Researcher: The target is S-adenosylmethionine decarboxylase proenzyme from the Terrabacteria group: MTFISMQFSKAATMPKGTHVIAELAGCNQEVLNNEELLREGLREAAQTASATVLSVHSHKFTPVGVTAFALLAESHISIHTWPELGYAAVDAFTCGQSMCTELAIESVAHALNSKNTKVITVKRGF

The starting binder is a nanobody, numbered sequentially along its chain: QVQLQESGGGLVQAGGSLRLSCAASGSPVSSYHATWYRQAPGKQREWVATMLPNGNLFYASSVEGRFTLSRDNAKNTVYLQMNSLKPEDTAVYYCNLGRNKKDYWGQGTQVTVSS

Predicted complex (target, then binder):
Amino acid sequence: MTFISMQFSKAATMPKGTHVIAELAGCNQEVLNNEELLREGLREAAQTASATVLSVHSHKFTPVGVTAFALLAESHISIHTWPELGYAAVDAFTCGQSMCTELAIESVAHALNSKNTKVITVKRGF
Amino acid sequence: QVQLQESGGGLVQAGGSLRLSCAASGSPVSSYHATWYRQAPGKQREWVATMLPNGNLFYASSVEGRFTLSRDNAKNTVYLQMNSLKPEDTAVYYCNLGRNKKDYWGQGTQVTVSS
């Protein structure tokens, strides 16, 4: 059996990234329904993670709930809220270092005063 | 370590004003998410106001227009100016500072608004 050995230029082509998925529980109901706080909280989280914000988009649902999304030069941060449950689902993919995305998540958790934050971290790039 | 001391509570008649202070030691308040909460007897803790590190301010609908959140970086203190106080504002008021994985609470200061 003959193997073809291929040289792989790892440094030149593979992106490195961290994708963090977070559950925020015990958040205040009125905070989770505050669209402007959530938008500005995402901007602050991006700043803390050393990311550049390109745009922020949001939608406030009836009767309650907000979805917000920050488009970053490095990727994104998003949040979906269930004020009636005190719950928010957050995800962030940014900058290729786990510290950056984890700082973004921690910033969002503080803005919402989350009582319990569960985090799952996935490394991206080969 | 950050330690917080709330002060400025007391007894006031309806329509009056109080200013609460949350003095911090050990780290600049401007680097924290600063939040005031309140809790009346037998009730859940209620959000009052939040200041983001960049200075953006947000208020609960029950206090907007009457309460003003501010900070003095030289004194390392966050303030809650409470005007047009109502009996419904009677509660223990708590200051919270959060950053990274750390979350600091004061011991609380009592505000009592009599009719």

Where does it sit?

Modeller: On a mostly helical surface. Its CDR2 covers target E36, L37, E40 and E44, while CDR1 and CDR3 meet the helix carrying H110. Framework residues reach target E30 and N113. All structures and binding outcomes here are computed, and none are measured.

Researcher: What verdict would you give G98H for binding the target?

Modeller: Strongly unfavourable; predicted binding drops sharply. Binder G98, in CDR3, grazes target H110, and with histidine there is no reliable pose. The ring may be too bulky there.

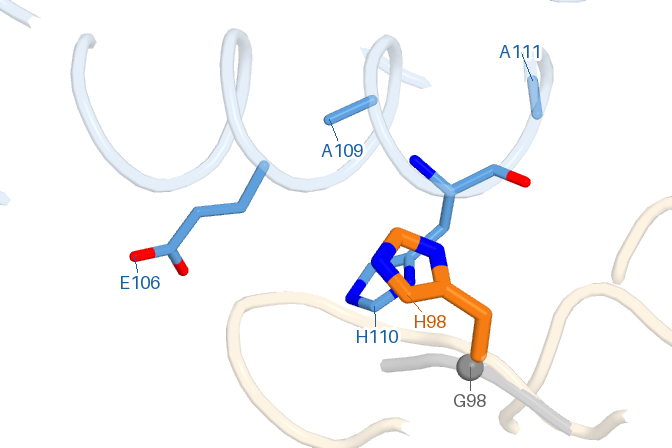
G98H overlaid on the earlier pose near target H110 and A111, with the old side chain gray, the new one orange and target residues blue. Here and below, any dashes link polar atoms that lie close in one sampled model; some don't hold up in repeat predictions, and the text doesn't count them.

Researcher: Is L52F+N100G neutral as far as binding goes?

Modeller: No, it's predicted to be beneficial, and becomes the current lead. In CDR2, L52 packs against target E40 alone, whereas F52 spreads across L37, E40, G41 and E44. Glycine's missing side chain plausibly leaves room for a flat ring on that helix. In CDR3, G100 gives up N100's backbone hydrogen bond to target H110, but binder G98 gains one. Binder H33 switches its hydrogen bond from target S107 to E44, and binder N54 gains one to E40. Neither mutation can take sole credit.

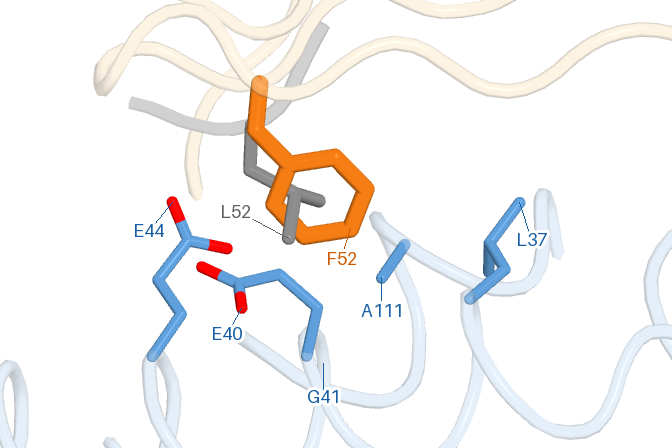
L52F beside target L37, E40, G41 and E44.

Researcher: After F58Q+G100N, does the binder bind more or less avidly?

Modeller: Far less avidly, the prediction suggests, with no dependable pose. Binder F58, in CDR2, rests on target E36, L37 and E40, while G100 only brushes E106 and H110. Asparagine at 100 is the starting residue, so I suspect the lost ring, though the pair leaves that open.

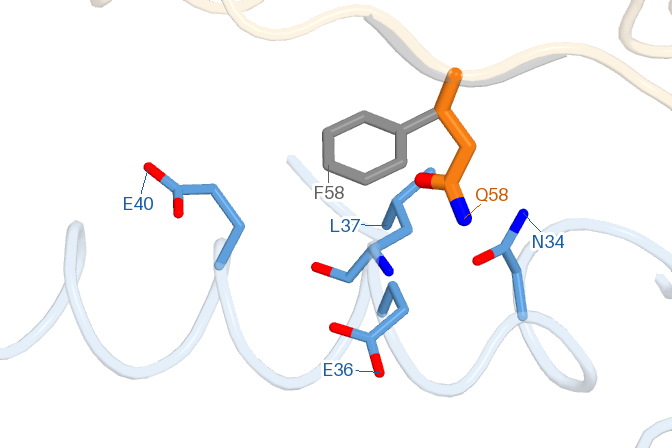
F58Q overlaid on the earlier pose near target E36, L37 and E40.

Researcher: What happens to binding in the F52V+R99I variant?

Modeller: It's expected to fall steeply, and no convincing complex forms. Valine probably cannot span F52's patch from target L37 to E44. Binder R99, in CDR3, hardly meets target H110, but its replacement could also matter.

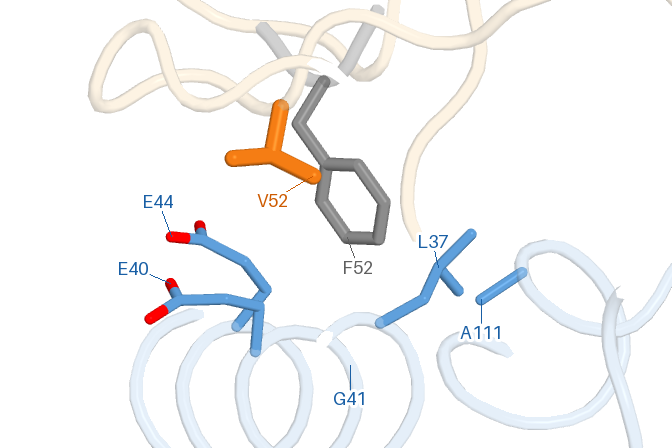
F52V beside target L37, E40, G41 and E44.

Researcher: How would you judge F52I alone?

Modeller: Very unfavourable; modelled binding collapses along with confidence in the pose. Isoleucine keeps the hydrophobicity but loses the flat ring over target G41. Since the starting leucine does support a pose, shape seems to matter.

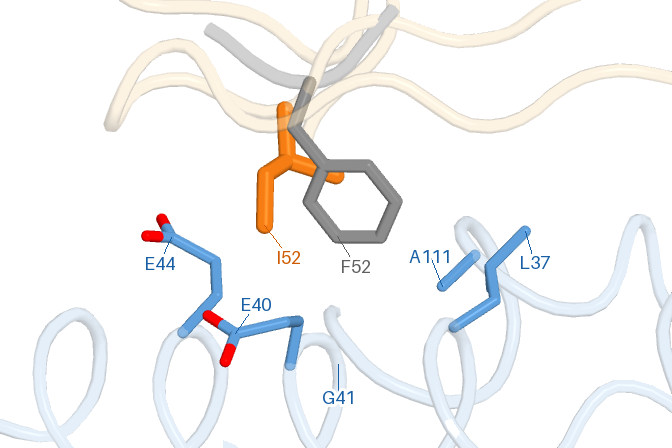
F52I beside target L37, E40, G41 and E44.

Researcher: Is F52Q a neutral change?

Modeller: No, it's predicted to be highly detrimental, leaving no trustworthy pose. A flexible, polar amide is probably a poor cover for target L37 and G41.

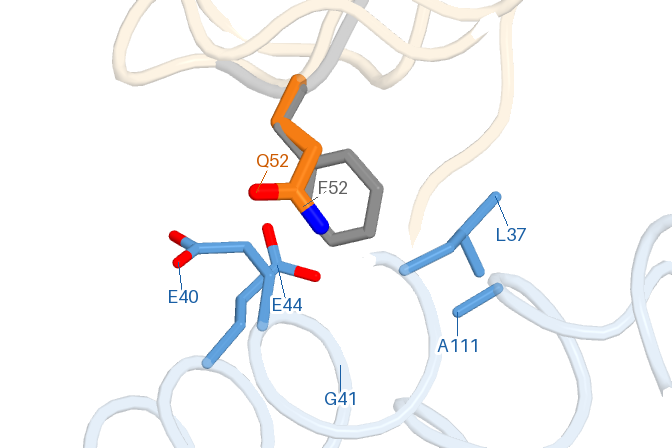
F52Q overlaid on the earlier pose near target L37, E40, G41 and E44.

Researcher: After G98S, is binding more or less avid?

Modeller: Less avid, by the prediction. S98 keeps the backbone hydrogen bond to target H110 and adds packing there, and binder F52 reaches target A111. Binder K101 loses its salt bridge to target E106, but these mixed changes don't clearly explain the decline.

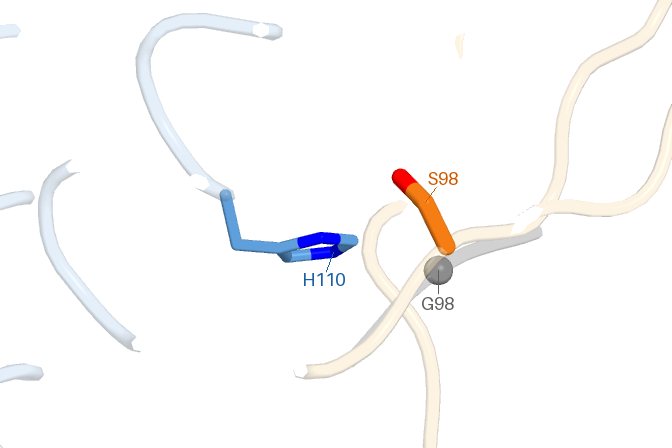
G98S beside target H110.

Researcher: What happens with G98T+K102H?

Modeller: Predicted binding goes down a long way, and the pose becomes uncertain. In the current lead, G98's backbone bonds to target H110, which binder K102, also in CDR3, just skims. Either mutation could be responsible.

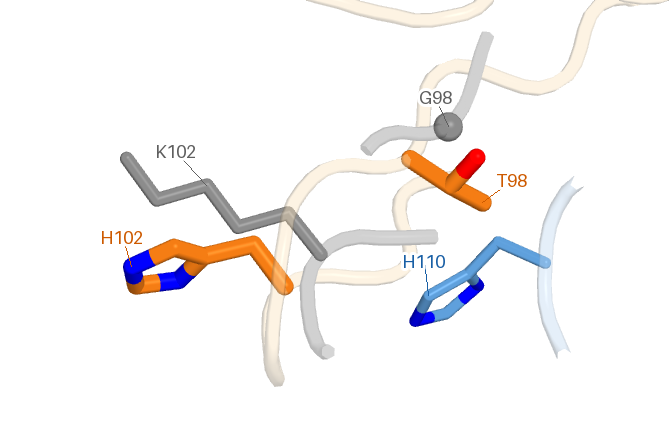
G98T+K102H beside target H110.

Researcher: What is your verdict on F52Y+Y59A?

Modeller: Strongly unfavourable for computed binding, with no credible pose. Tyrosine adds a hydroxyl to the ring lying against target L37 and G41, where it may be hard to accommodate. Binder Y59, in CDR2, has little contact with target N34, but removing its ring could unsettle the nanobody itself.

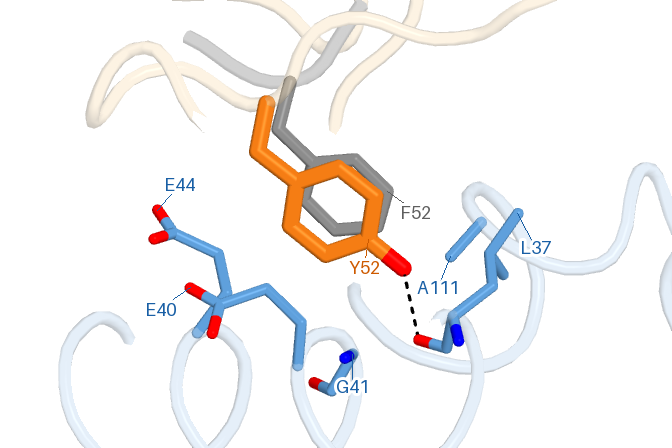
F52Y beside target L37, E40, G41 and E44.

Researcher: Is F58A+G100D neutral for binding?

Modeller: No, it's expected to be severely detrimental, and the binder finds no dependable placement. Alanine removes the ring covering target E36, L37 and E40, while aspartate brings negative charge near target E106. Both are plausible costs.

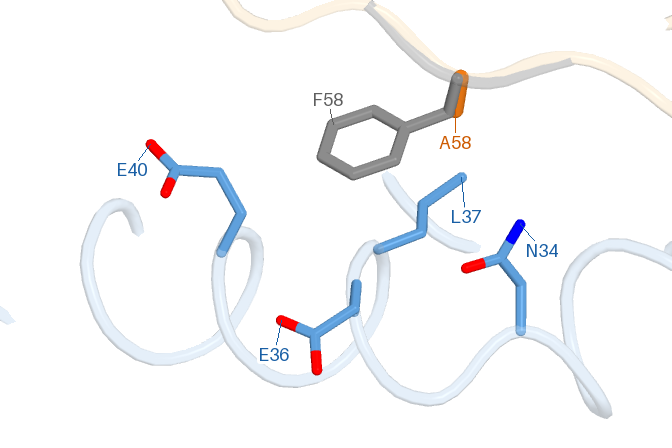
F58A overlaid on the earlier pose near target E36, L37 and E40.

Researcher: Does H33M bind more or less avidly?

Modeller: Much more avidly in the model, making it the current lead. Binder H33, in CDR1, hydrogen-bonds to target E44 and packs against E44 and H110. M33 gives up that bond and lies against H110 and A111, while binder P53 regains packing on target E44. A flexible, nonpolar side chain apparently suits the spot beside A111. The gain comes despite binder K101 losing its salt bridge to target E106.

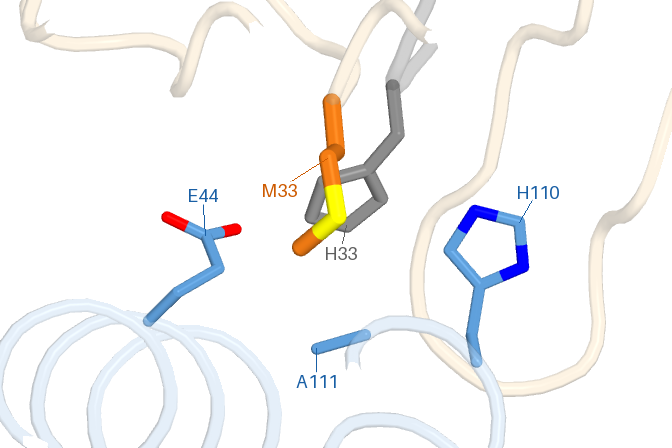
H33M beside target E44, H110 and A111.

Researcher: What happens to binding with P53T+G98T?

Modeller: It's predicted to go up, and this design becomes the current lead. In CDR2, P53 only packs against target E44. T53 keeps that packing and hydrogen-bonds to E44 and Q47, with its backbone also bonding to E44. Unlike proline, threonine offers a hydroxyl and a backbone NH, which suit these polar partners. T98 packs against target H110, which G98 only grazes in the preceding lead. G98T also appears in a much poorer design, so it may depend on its surroundings or simply be carried by P53T.

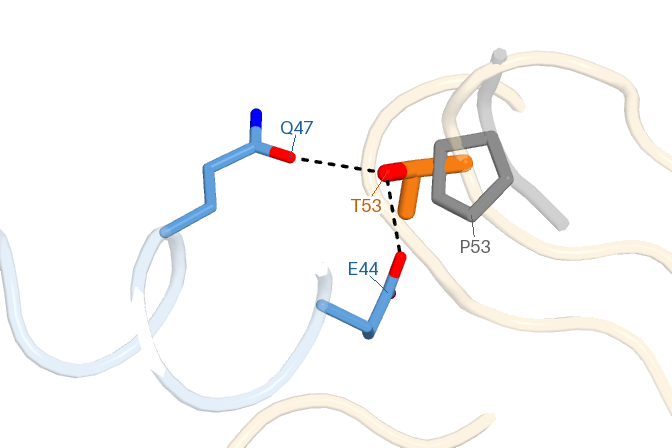
P53T beside target E44 and Q47.

Researcher: What verdict does G100K+D103F get?

Modeller: Very unfavourable; predicted binding drops heavily. In the current lead, G100's backbone hydrogen-bonds to target H110. K100 instead packs against target T48 and L103, and binder K101 loses a salt bridge to target E102. Binder position 103, in CDR3, packs against H110 as either residue. The loop may be rearranging, though I can't assign that to one mutation.

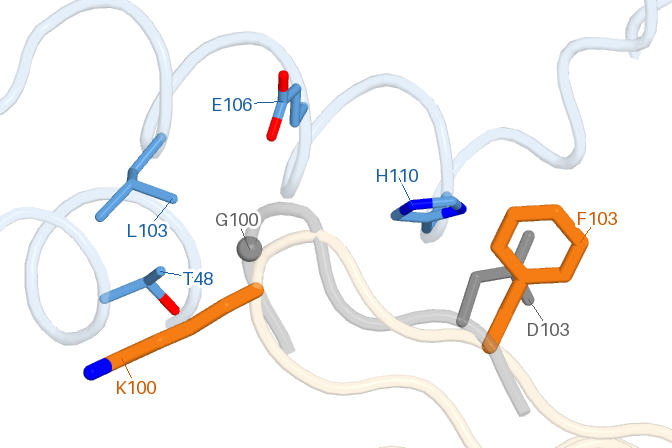
G100K+D103F beside target T48, L103, E106 and H110.

Researcher: Is F58K neutral?

Modeller: No, it's modelled as detrimental. Lysine might seem suited to the nearby glutamates, but it forms no salt bridge. It keeps packing against target E36 and L37 and loses E40. Binder F52 also loses target A111, and binder K101 its bridge to E102. This spot seems to value ring packing over charge.

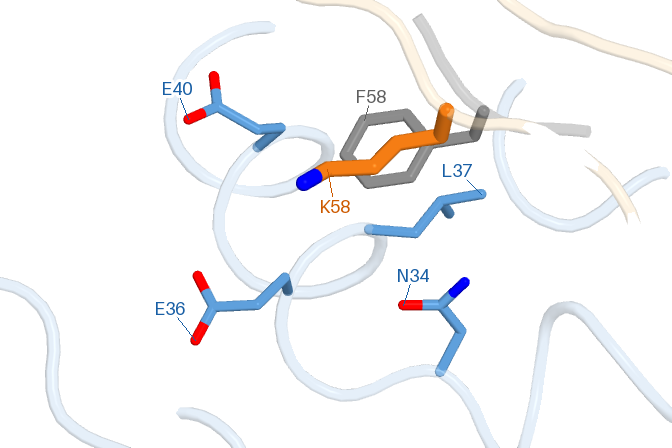
F58K beside target E36, L37 and E40.

Researcher: After F58W, is binding more or less avid?

Modeller: Less avid, according to the prediction. Tryptophan keeps target E36 and L37 and reaches N34 in a loop, but it too loses E40. The larger ring apparently sits differently, so being aromatic isn't enough.

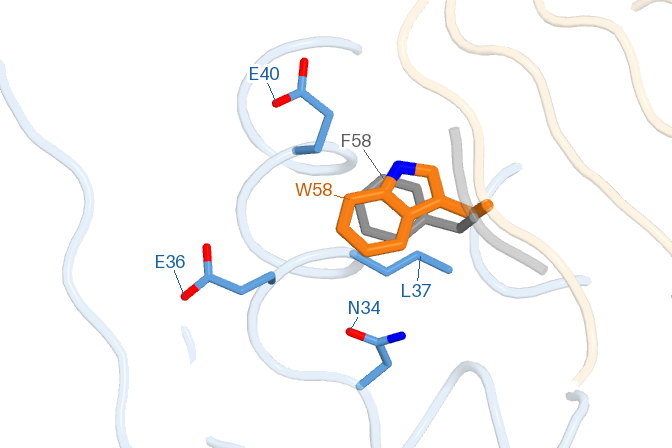
F58W beside target N34, E36, L37 and E40.

Researcher: Which design is best overall?

Modeller: The one carrying H33M+L52F+P53T+G98T+N100G, with a confident modelled interface and far better predicted binding than the start: QVQLQESGGGLVQAGGSLRLSCAASGSPVSSYMATWYRQAPGKQREWVATMFTNGNLFYASSVEGRFTLSRDNAKNTVYLQMNSLKPEDTAVYYCNLTRGKKDYWGQGTQVTVSS

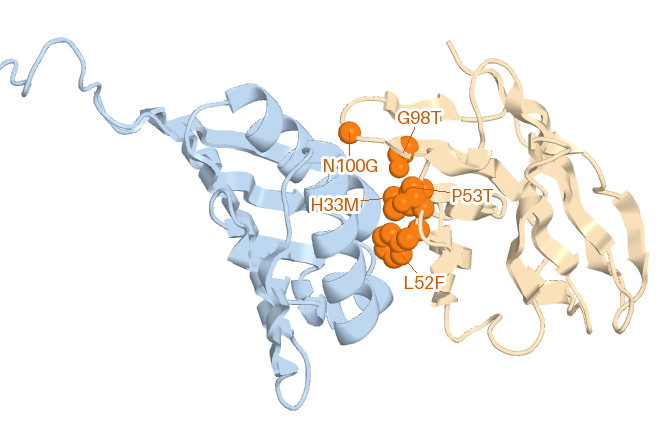
The final complex, with the target pale blue, the binder pale orange and side chains that differ from the start as orange spheres.

Researcher: What does this target want from a binder?

Modeller: The predictions favour phenylalanine at binder 52 and 58, covering the target helix around L37 and E40. Beside them, they favour hydrogen-bonding side chains: binder T53 for target E44 and Q47, and N54 and N56 for E40. Against target H110 and A111, nonpolar methionine at binder 33 beats histidine, the clearest gain from a single mutation.

In CDR3, the best design has G100's backbone bonded to target H110, T98 and D103 packed against it, and K101 paired with target E102. Framework W47 covers target V31 and L37, while Y37 and S61 hydrogen-bond to target N113 and E30, though these framework positions are never varied.

The predictions argue against replacing either phenylalanine, even with another hydrophobic or aromatic residue, and against histidine or serine at 98. Replacing G100 also looks risky, although that evidence comes only from paired mutations.